# Reviewing a minibinder for MopA

A single tryptophan stood out in the binding site on MopA, a bacterial molybdenum-pterin-binding protein. It lay on a helix, in a site that also took in short stretches of strand and a glycine-rich loop.

Target sequence: MRAKEGTVVPIKPKPGAKASGLARLSPRLRIVFGNAARLGPGKIDLLEAIGRTGSISAAGRELGMSYRRAWVLVDAVNKMFTRPLVTATTGGVQGGGAQLTDFGRAVVAAYRRVEARTLDAIREELAPFGPAIAGE

Starting binder, a helical design of 72 residues: WSEAQDHALFDRLYFLYKEVKAATDPEERRALLERLKAVYDERAPLIEDPERARESREDYEEFLAEIAAEAA

In silico complex, binder last:
Amino acid sequence: MRAKEGTVVPIKPKPGAKASGLARLSPRLRIVFGNAARLGPGKIDLLEAIGRTGSISAAGRELGMSYRRAWVLVDAVNKMFTRPLVTATTGGVQGGGAQLTDFGRAVVAAYRRVEARTLDAIREELAPFGPAIAGE
Amino acid sequence: WSEAQDHALFDRLYFLYKEVKAATDPEERRALLERLKAVYDERAPLIEDPERARESREDYEEFLAEIAAEAA
Repeated sequence: MRAKEGTVVPIKPKPGAKASGLARLSPRLRIVFGNAARLGPGKIDLLEAIGRTGSISAAGRELGMSYRRAWVLVDAVNKMFTRPLVTATTGGVQGGGAQLTDFGRAVVAAYRRVEARTLDAIREELAPFGPAIAGE
Repeated sequence: WSEAQDHALFDRLYFLYKEVKAATDPEERRALLERLKAVYDERAPLIEDPERARESREDYEEFLAEIAAEAA
């Protein structure tokens, strides 16, 4: 009964001929918590980069951030919850490093799941408006 | 291998900065500042890019000024 792409039968679509504006949608979700903290894509990108690189400094470099910017974002994310998301590397014998806590990994994963579901909802709800999205 | 050490030392600086900011005991804060200086001094010669070295030095000096102002 509900066919996803069958509902667009009157016009025979071409690959890449569909509403290009809709295909380029990228939600920038900012989740506001009860403590007024805001969790958005910039902070999540930094957290993921820390997970990959094992370093706040290396993560900031990867993302094109100044040292000061990276510090501000890490400080902010570590104040958003009652538990830290980023901590010093355990073992500290080599002079440092940084890592996500298990809690931090769980928060990042949850954010990405929300983002994915939101994108699906956005595509569904905005599909009728795709041809009307202003192009470049 | 010095690039990985540079990053690790920078990360140690970050956490030491937080410990200094959080310390309420003057003797503890002084000891943490000595450790912070030691880590900064260890890292400085590892920064090969002159622009990054300058930025690192300026950030460190600004932090020390901030801490000194808070203690006053």

Every structure and binding outcome here was computed, not measured.

## 1. Y to F at position 17

Changing Y to F at position 17 appeared neutral for predicted binding. Either ring on the binder's first helix rested against the target's tryptophan, W71, so the hydroxyl seemed to add little. The starting sequence remained the working design.

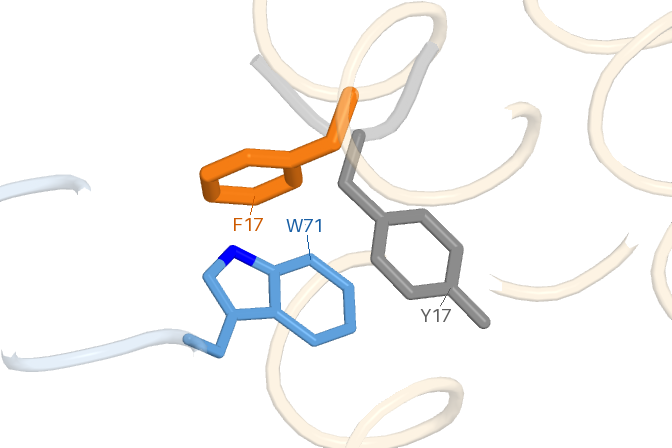
Y to F at position 17 beside target W71, with the old side chain gray, the new one orange and target residues blue. Throughout, dashed lines are the polar contacts of just the one model drawn; the discussion ignores those that don't recur across predictions.

## 2. R to Q at position 12

The binding prediction for R to Q at position 12 was essentially no change. The arginine on helix 1 lay against the target's G95 and G96, while glutamine reached only G95. A positive charge seemed unnecessary beside this loop, but with nothing gained, R12 stayed.

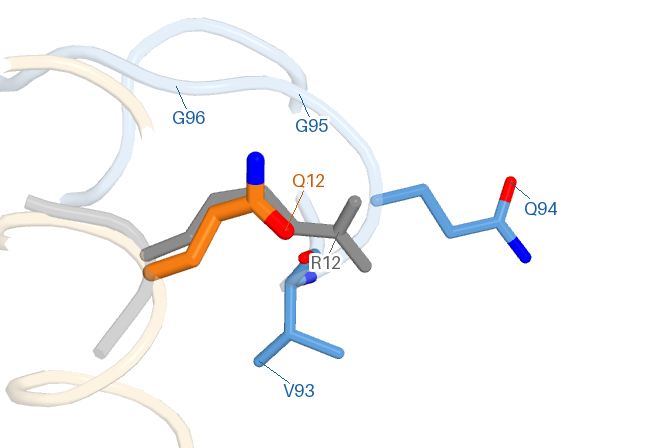
R to Q at position 12, with target V93, Q94, G95 and G96.

## 3. D to L at position 59

With D changed to L at position 59, binding was expected to be better. The aspartate on helix 3 had formed a salt bridge with target R68, which leucine only grazed. Elsewhere, binder R43 gained a hydrogen bond to target Q94 and binder F63 met target W71, while binder F10 and D11 lost their packing with target W71 and I56, respectively.

Exposed salt bridges often contribute little, and a nonpolar residue may have let the helices settle more favorably. The mutation was carried forward.

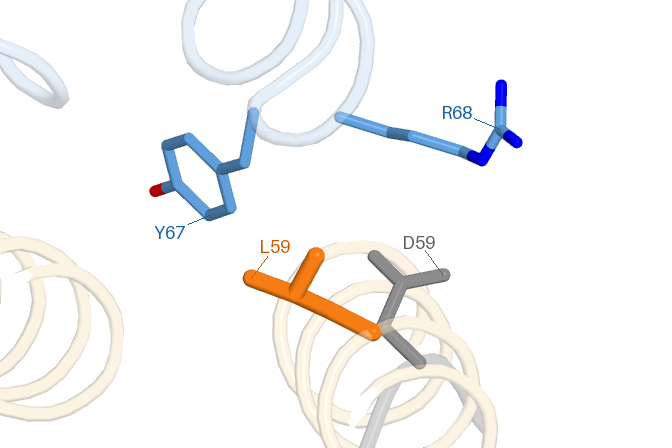
D to L at position 59, with target Y67 and R68.

## 4. D to Y at position 11

Mutating D to Y at position 11 rendered the binder far less potent in the prediction. The aspartate on helix 1 had hydrogen-bonded to target S55 and to the target backbone at I56, S57 and G97. The variant could not be placed reliably, so its contacts were unknown. A small carboxylate suits hydroxyls and backbone amides, and a bulky ring probably could neither fit nor replace those bonds. D11 was retained.

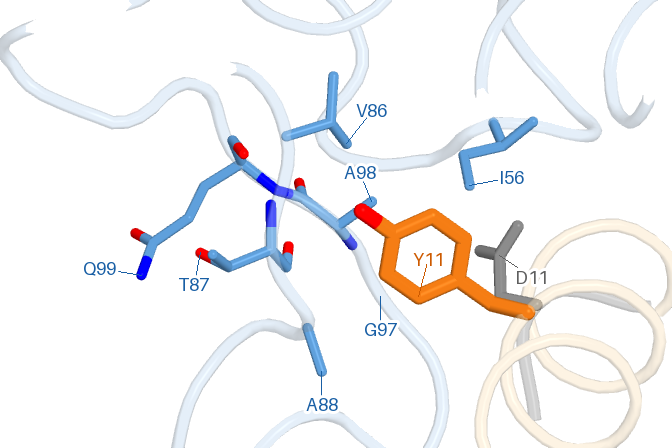
D to Y at position 11, overlaid on the earlier design's pose, with target I56, T87, A88, G97 and A98.

## 5. R to K at position 43

With R to K at position 43, the binder's modelled hold was about the same. Lysine on helix 2 kept the hydrogen bond to target Q94 without the arginine's packing, and binder D11 regained contact with target I56. Either donor seemed adequate, and the working design kept arginine.

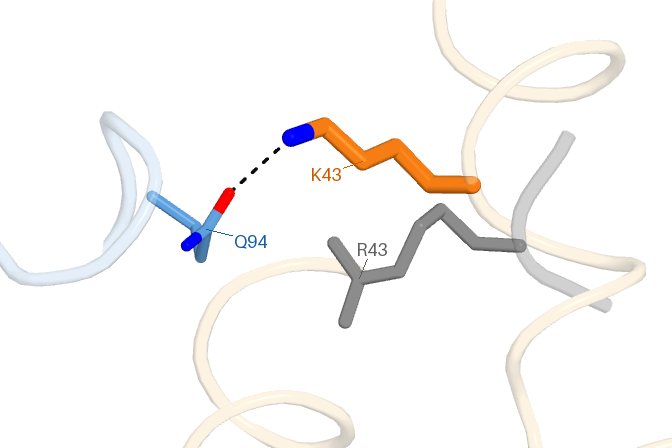
R to K at position 43, beside target Q94.

## 6. E to F at position 62

E to F at position 62 probably made no real difference to predicted affinity. The glutamate on helix 3 formed a salt bridge with target R68, whereas phenylalanine lay against both R68 and W71. The added packing may have offset the lost charge pair. The mutation was not adopted.

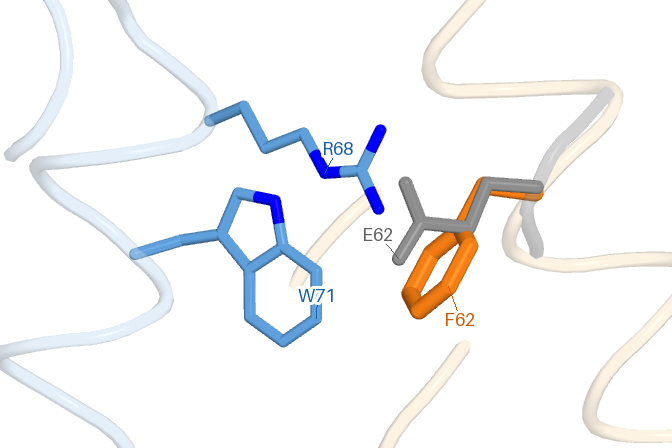
E to F at position 62, with target R68 and W71.

## 7. Y to Q at position 17

Y to Q at position 17 appeared to boost predicted binding. Glutamine touched target W71, as tyrosine had. Binder Y14 gained a hydrogen bond to target D75, and binder E55 reached target S66 and the Y67 backbone. Binder R43 lost its bond to target Q94, and binder F63 left W71.

Since phenylalanine had been neutral here, a slimmer, flexible side chain may have allowed a better fit than either ring. Q17 joined the working design.

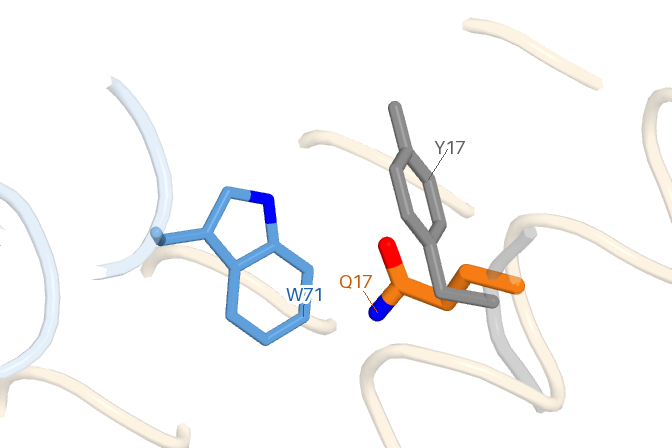
Y to Q at position 17, beside target W71.

## 8. H to T at position 7

The computed result for H to T at position 7 was a large loss of binding. The histidine on helix 1 had covered target S57, A58 and R61, hydrogen-bonding to S57 and the A58 backbone. Threonine bonded to R61 and made a backbone hydrogen bond with S57, but the packing vanished. A new bond from binder D6 to target Y67 did not compensate, suggesting that the ring's broad face mattered. Histidine stayed.

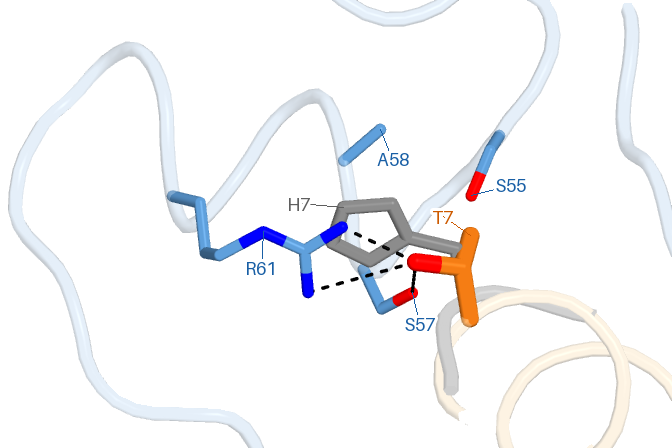
H to T at position 7, with target S55, S57, A58 and R61.

## 9. S to L at position 56

Once S became L at position 56, binding was predicted to be better. Neither residue on helix 3 made lasting contact with the target. Binder R52 no longer sat near the like charge of target R61, while binder E55 lost its contacts with target S66 and the Y67 backbone.

These changes did not clearly explain the gain, though leucine favors helices and may have steadied the binder. L56 was carried forward.

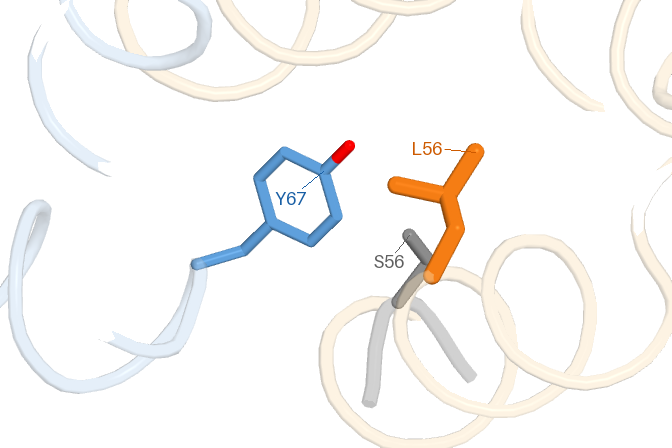
S to L at position 56, with target Y67.

## 10. L to F at position 59

L to F at position 59 made the binder less potent in the model. Leucine by now lay against both R68 and W71 of the target, and phenylalanine kept only W71. Binder F10 and Q17 both lost touch with W71, and binder Y14 lost its bond to the target D75 backbone. The larger ring probably crowded the tryptophan's other partners, and leucine was kept.

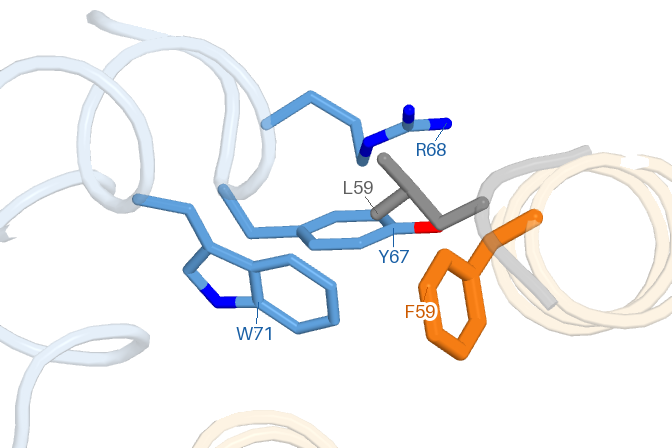
L to F at position 59, with target Y67, R68 and W71.

## 11. E to M at position 55

After E to M at position 55, the predicted grip on the target was roughly unchanged. Both side chains leaned on target Y67 from helix 3, and binder H7 gained a hydrogen bond to that tyrosine. The contact apparently did not need a charge. The working design kept E55.

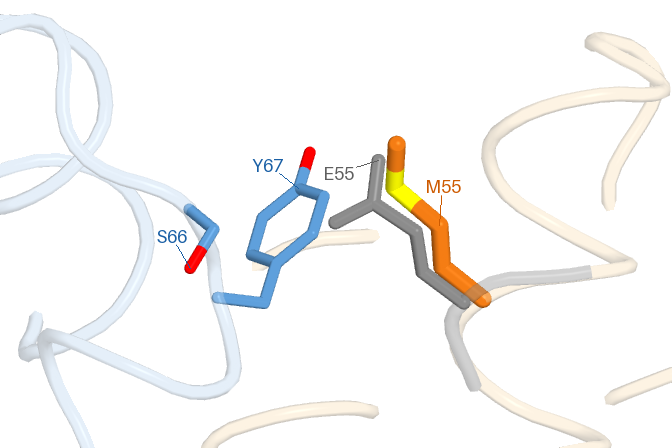
E to M at position 55, with target S66 and Y67.

## 12. F to L at position 10

F to L at position 10 read as a loss in predicted affinity. The phenylalanine on helix 1 spanned target S57, Y67 and W71, but leucine fell short of W71. Binder Q17 also lost W71, although binder L59 gained target Y67. An aromatic ring seemed better able to bridge the target's aromatic side chains, and F10 stayed.

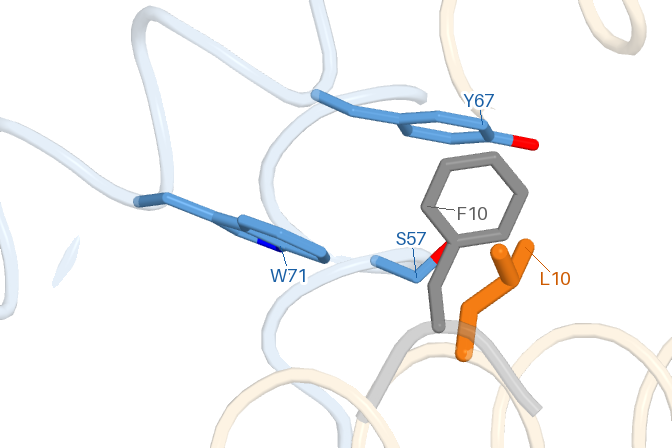
F to L at position 10, with target S57, Y67 and W71.

## 13. Y to H at position 14

Y to H at position 14 appeared to compromise modelled binding severely. The tyrosine on helix 1 nestled among target I56, W71, V74 and D75, hydrogen-bonding to both the side chain and backbone of D75. Histidine touched only I56 and W71, probably being too short to reach further. Added packing of binder K18 against D75 did not make up the loss, and the mutation was dropped.

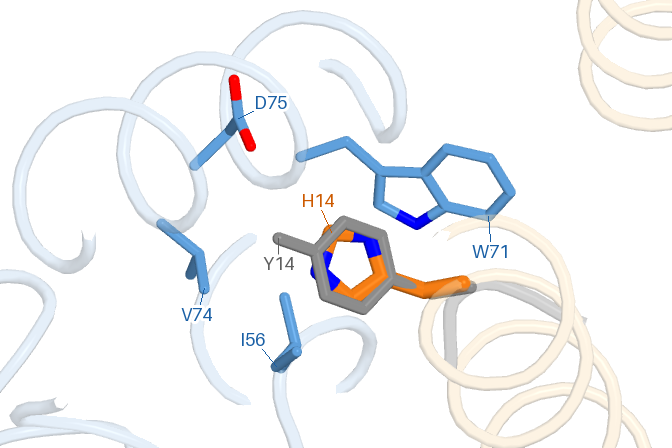
Y to H at position 14, with target I56, W71, V74 and D75.

## 14. L to P at position 59

The binding prediction for L to P at position 59 was a loss. Proline kept target W71 but lost R68. Binder F10 parted from W71 and binder R52 from target Y67, despite new contacts that included a salt bridge between binder E3 and target R61. Lacking a backbone amide hydrogen, proline may have distorted helix 3. Leucine remained.

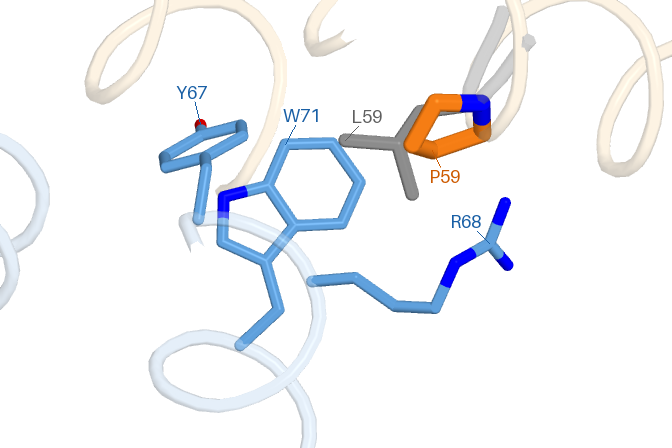
L to P at position 59, with target Y67, R68 and W71.

## 15. Y to M at position 14

With Y changed to M at position 14, binding was expected to be far poorer. Methionine touched target Y67 and W71 but gave up I56, V74 and the bonds to D75. Binder F10 and Q17 also lost W71. Together with the histidine result, this suggested a need for tyrosine's combination of ring, reach and hydroxyl. Y14 was retained.

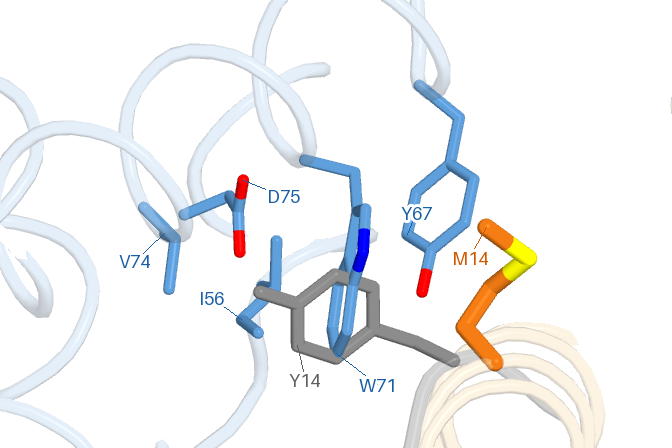
Y to M at position 14, with target I56, Y67, W71, V74 and D75.

## 16. R to N at position 52

R to N at position 52 left the binder's predicted potency about where it had been. Asparagine on helix 3 reproduced the arginine's packing and hydrogen bond with target Y67, and binder H7 gained a bond to Y67. A neutral polar residue seemed sufficient, but the working design kept R52.

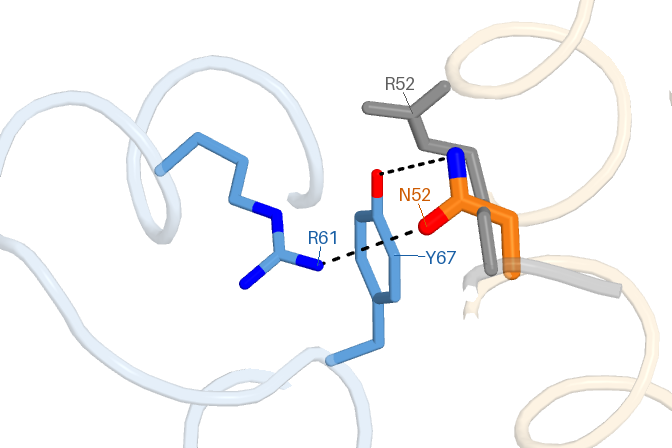
R to N at position 52, with target R61 and Y67.

## 17. F to H at position 15

F to H at position 15 came out as a loss in computed affinity. The phenylalanine on helix 1 covered target I56, T87, A88 and A98. Histidine kept only A88 and added a hydrogen bond to the target G97 backbone, while binder R52 lost its bond to target Y67. A polar ring probably suited this largely nonpolar patch less well, and F15 stayed.

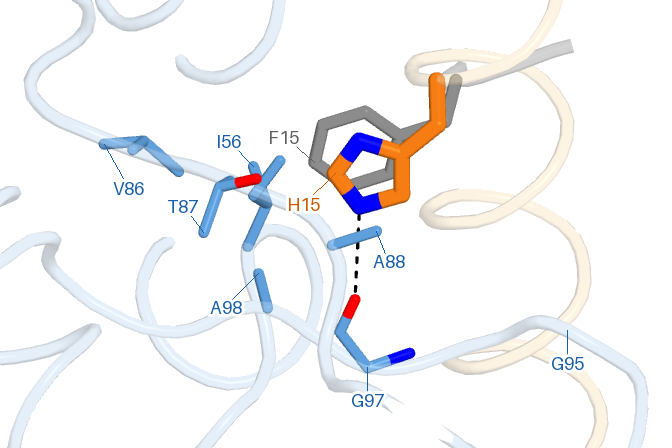
F to H at position 15, with target I56, T87, A88, G97 and A98.

## The final design and what MopA wanted

The best design carried D to L at position 59, Y to Q at position 17 and S to L at position 56. It was predicted to bind far better than the start, with a confidently modelled interface.

Final sequence: WSEAQDHALFDRLYFLQKEVKAATDPEERRALLERLKAVYDERAPLIEDPERARELRELYEEFLAEIAAEAA

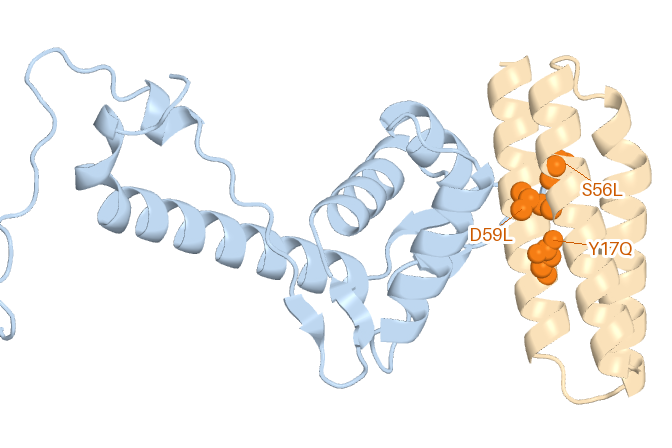
The final complex, with the target pale blue, the binder pale orange and side chains that differ from the start as orange spheres.

The predictions favored an interface anchored on the binder's first helix. Its polar anchors were a small carboxylate at position 11 for target S55 and the nearby backbone, histidine at 7 over target S57, A58 and R61, and tyrosine at 14 reaching target D75. Phenylalanine at 10 bridged target Y67 and W71, and another at 15 covered the patch around target I56 and A88.

Around that core, they favored glutamine over a ring at binder position 17, leucine at 59 beside target R68 and W71, and leucine at 56 despite its lack of steady target contact. Binder positions 12, 43, 52, 55 and 62 each tolerated the one replacement tried. The predictions argued against a bulky ring at 11, against smaller or non-aromatic replacements for the rings at 7, 10, 14 and 15, and against aspartate, phenylalanine or proline at 59.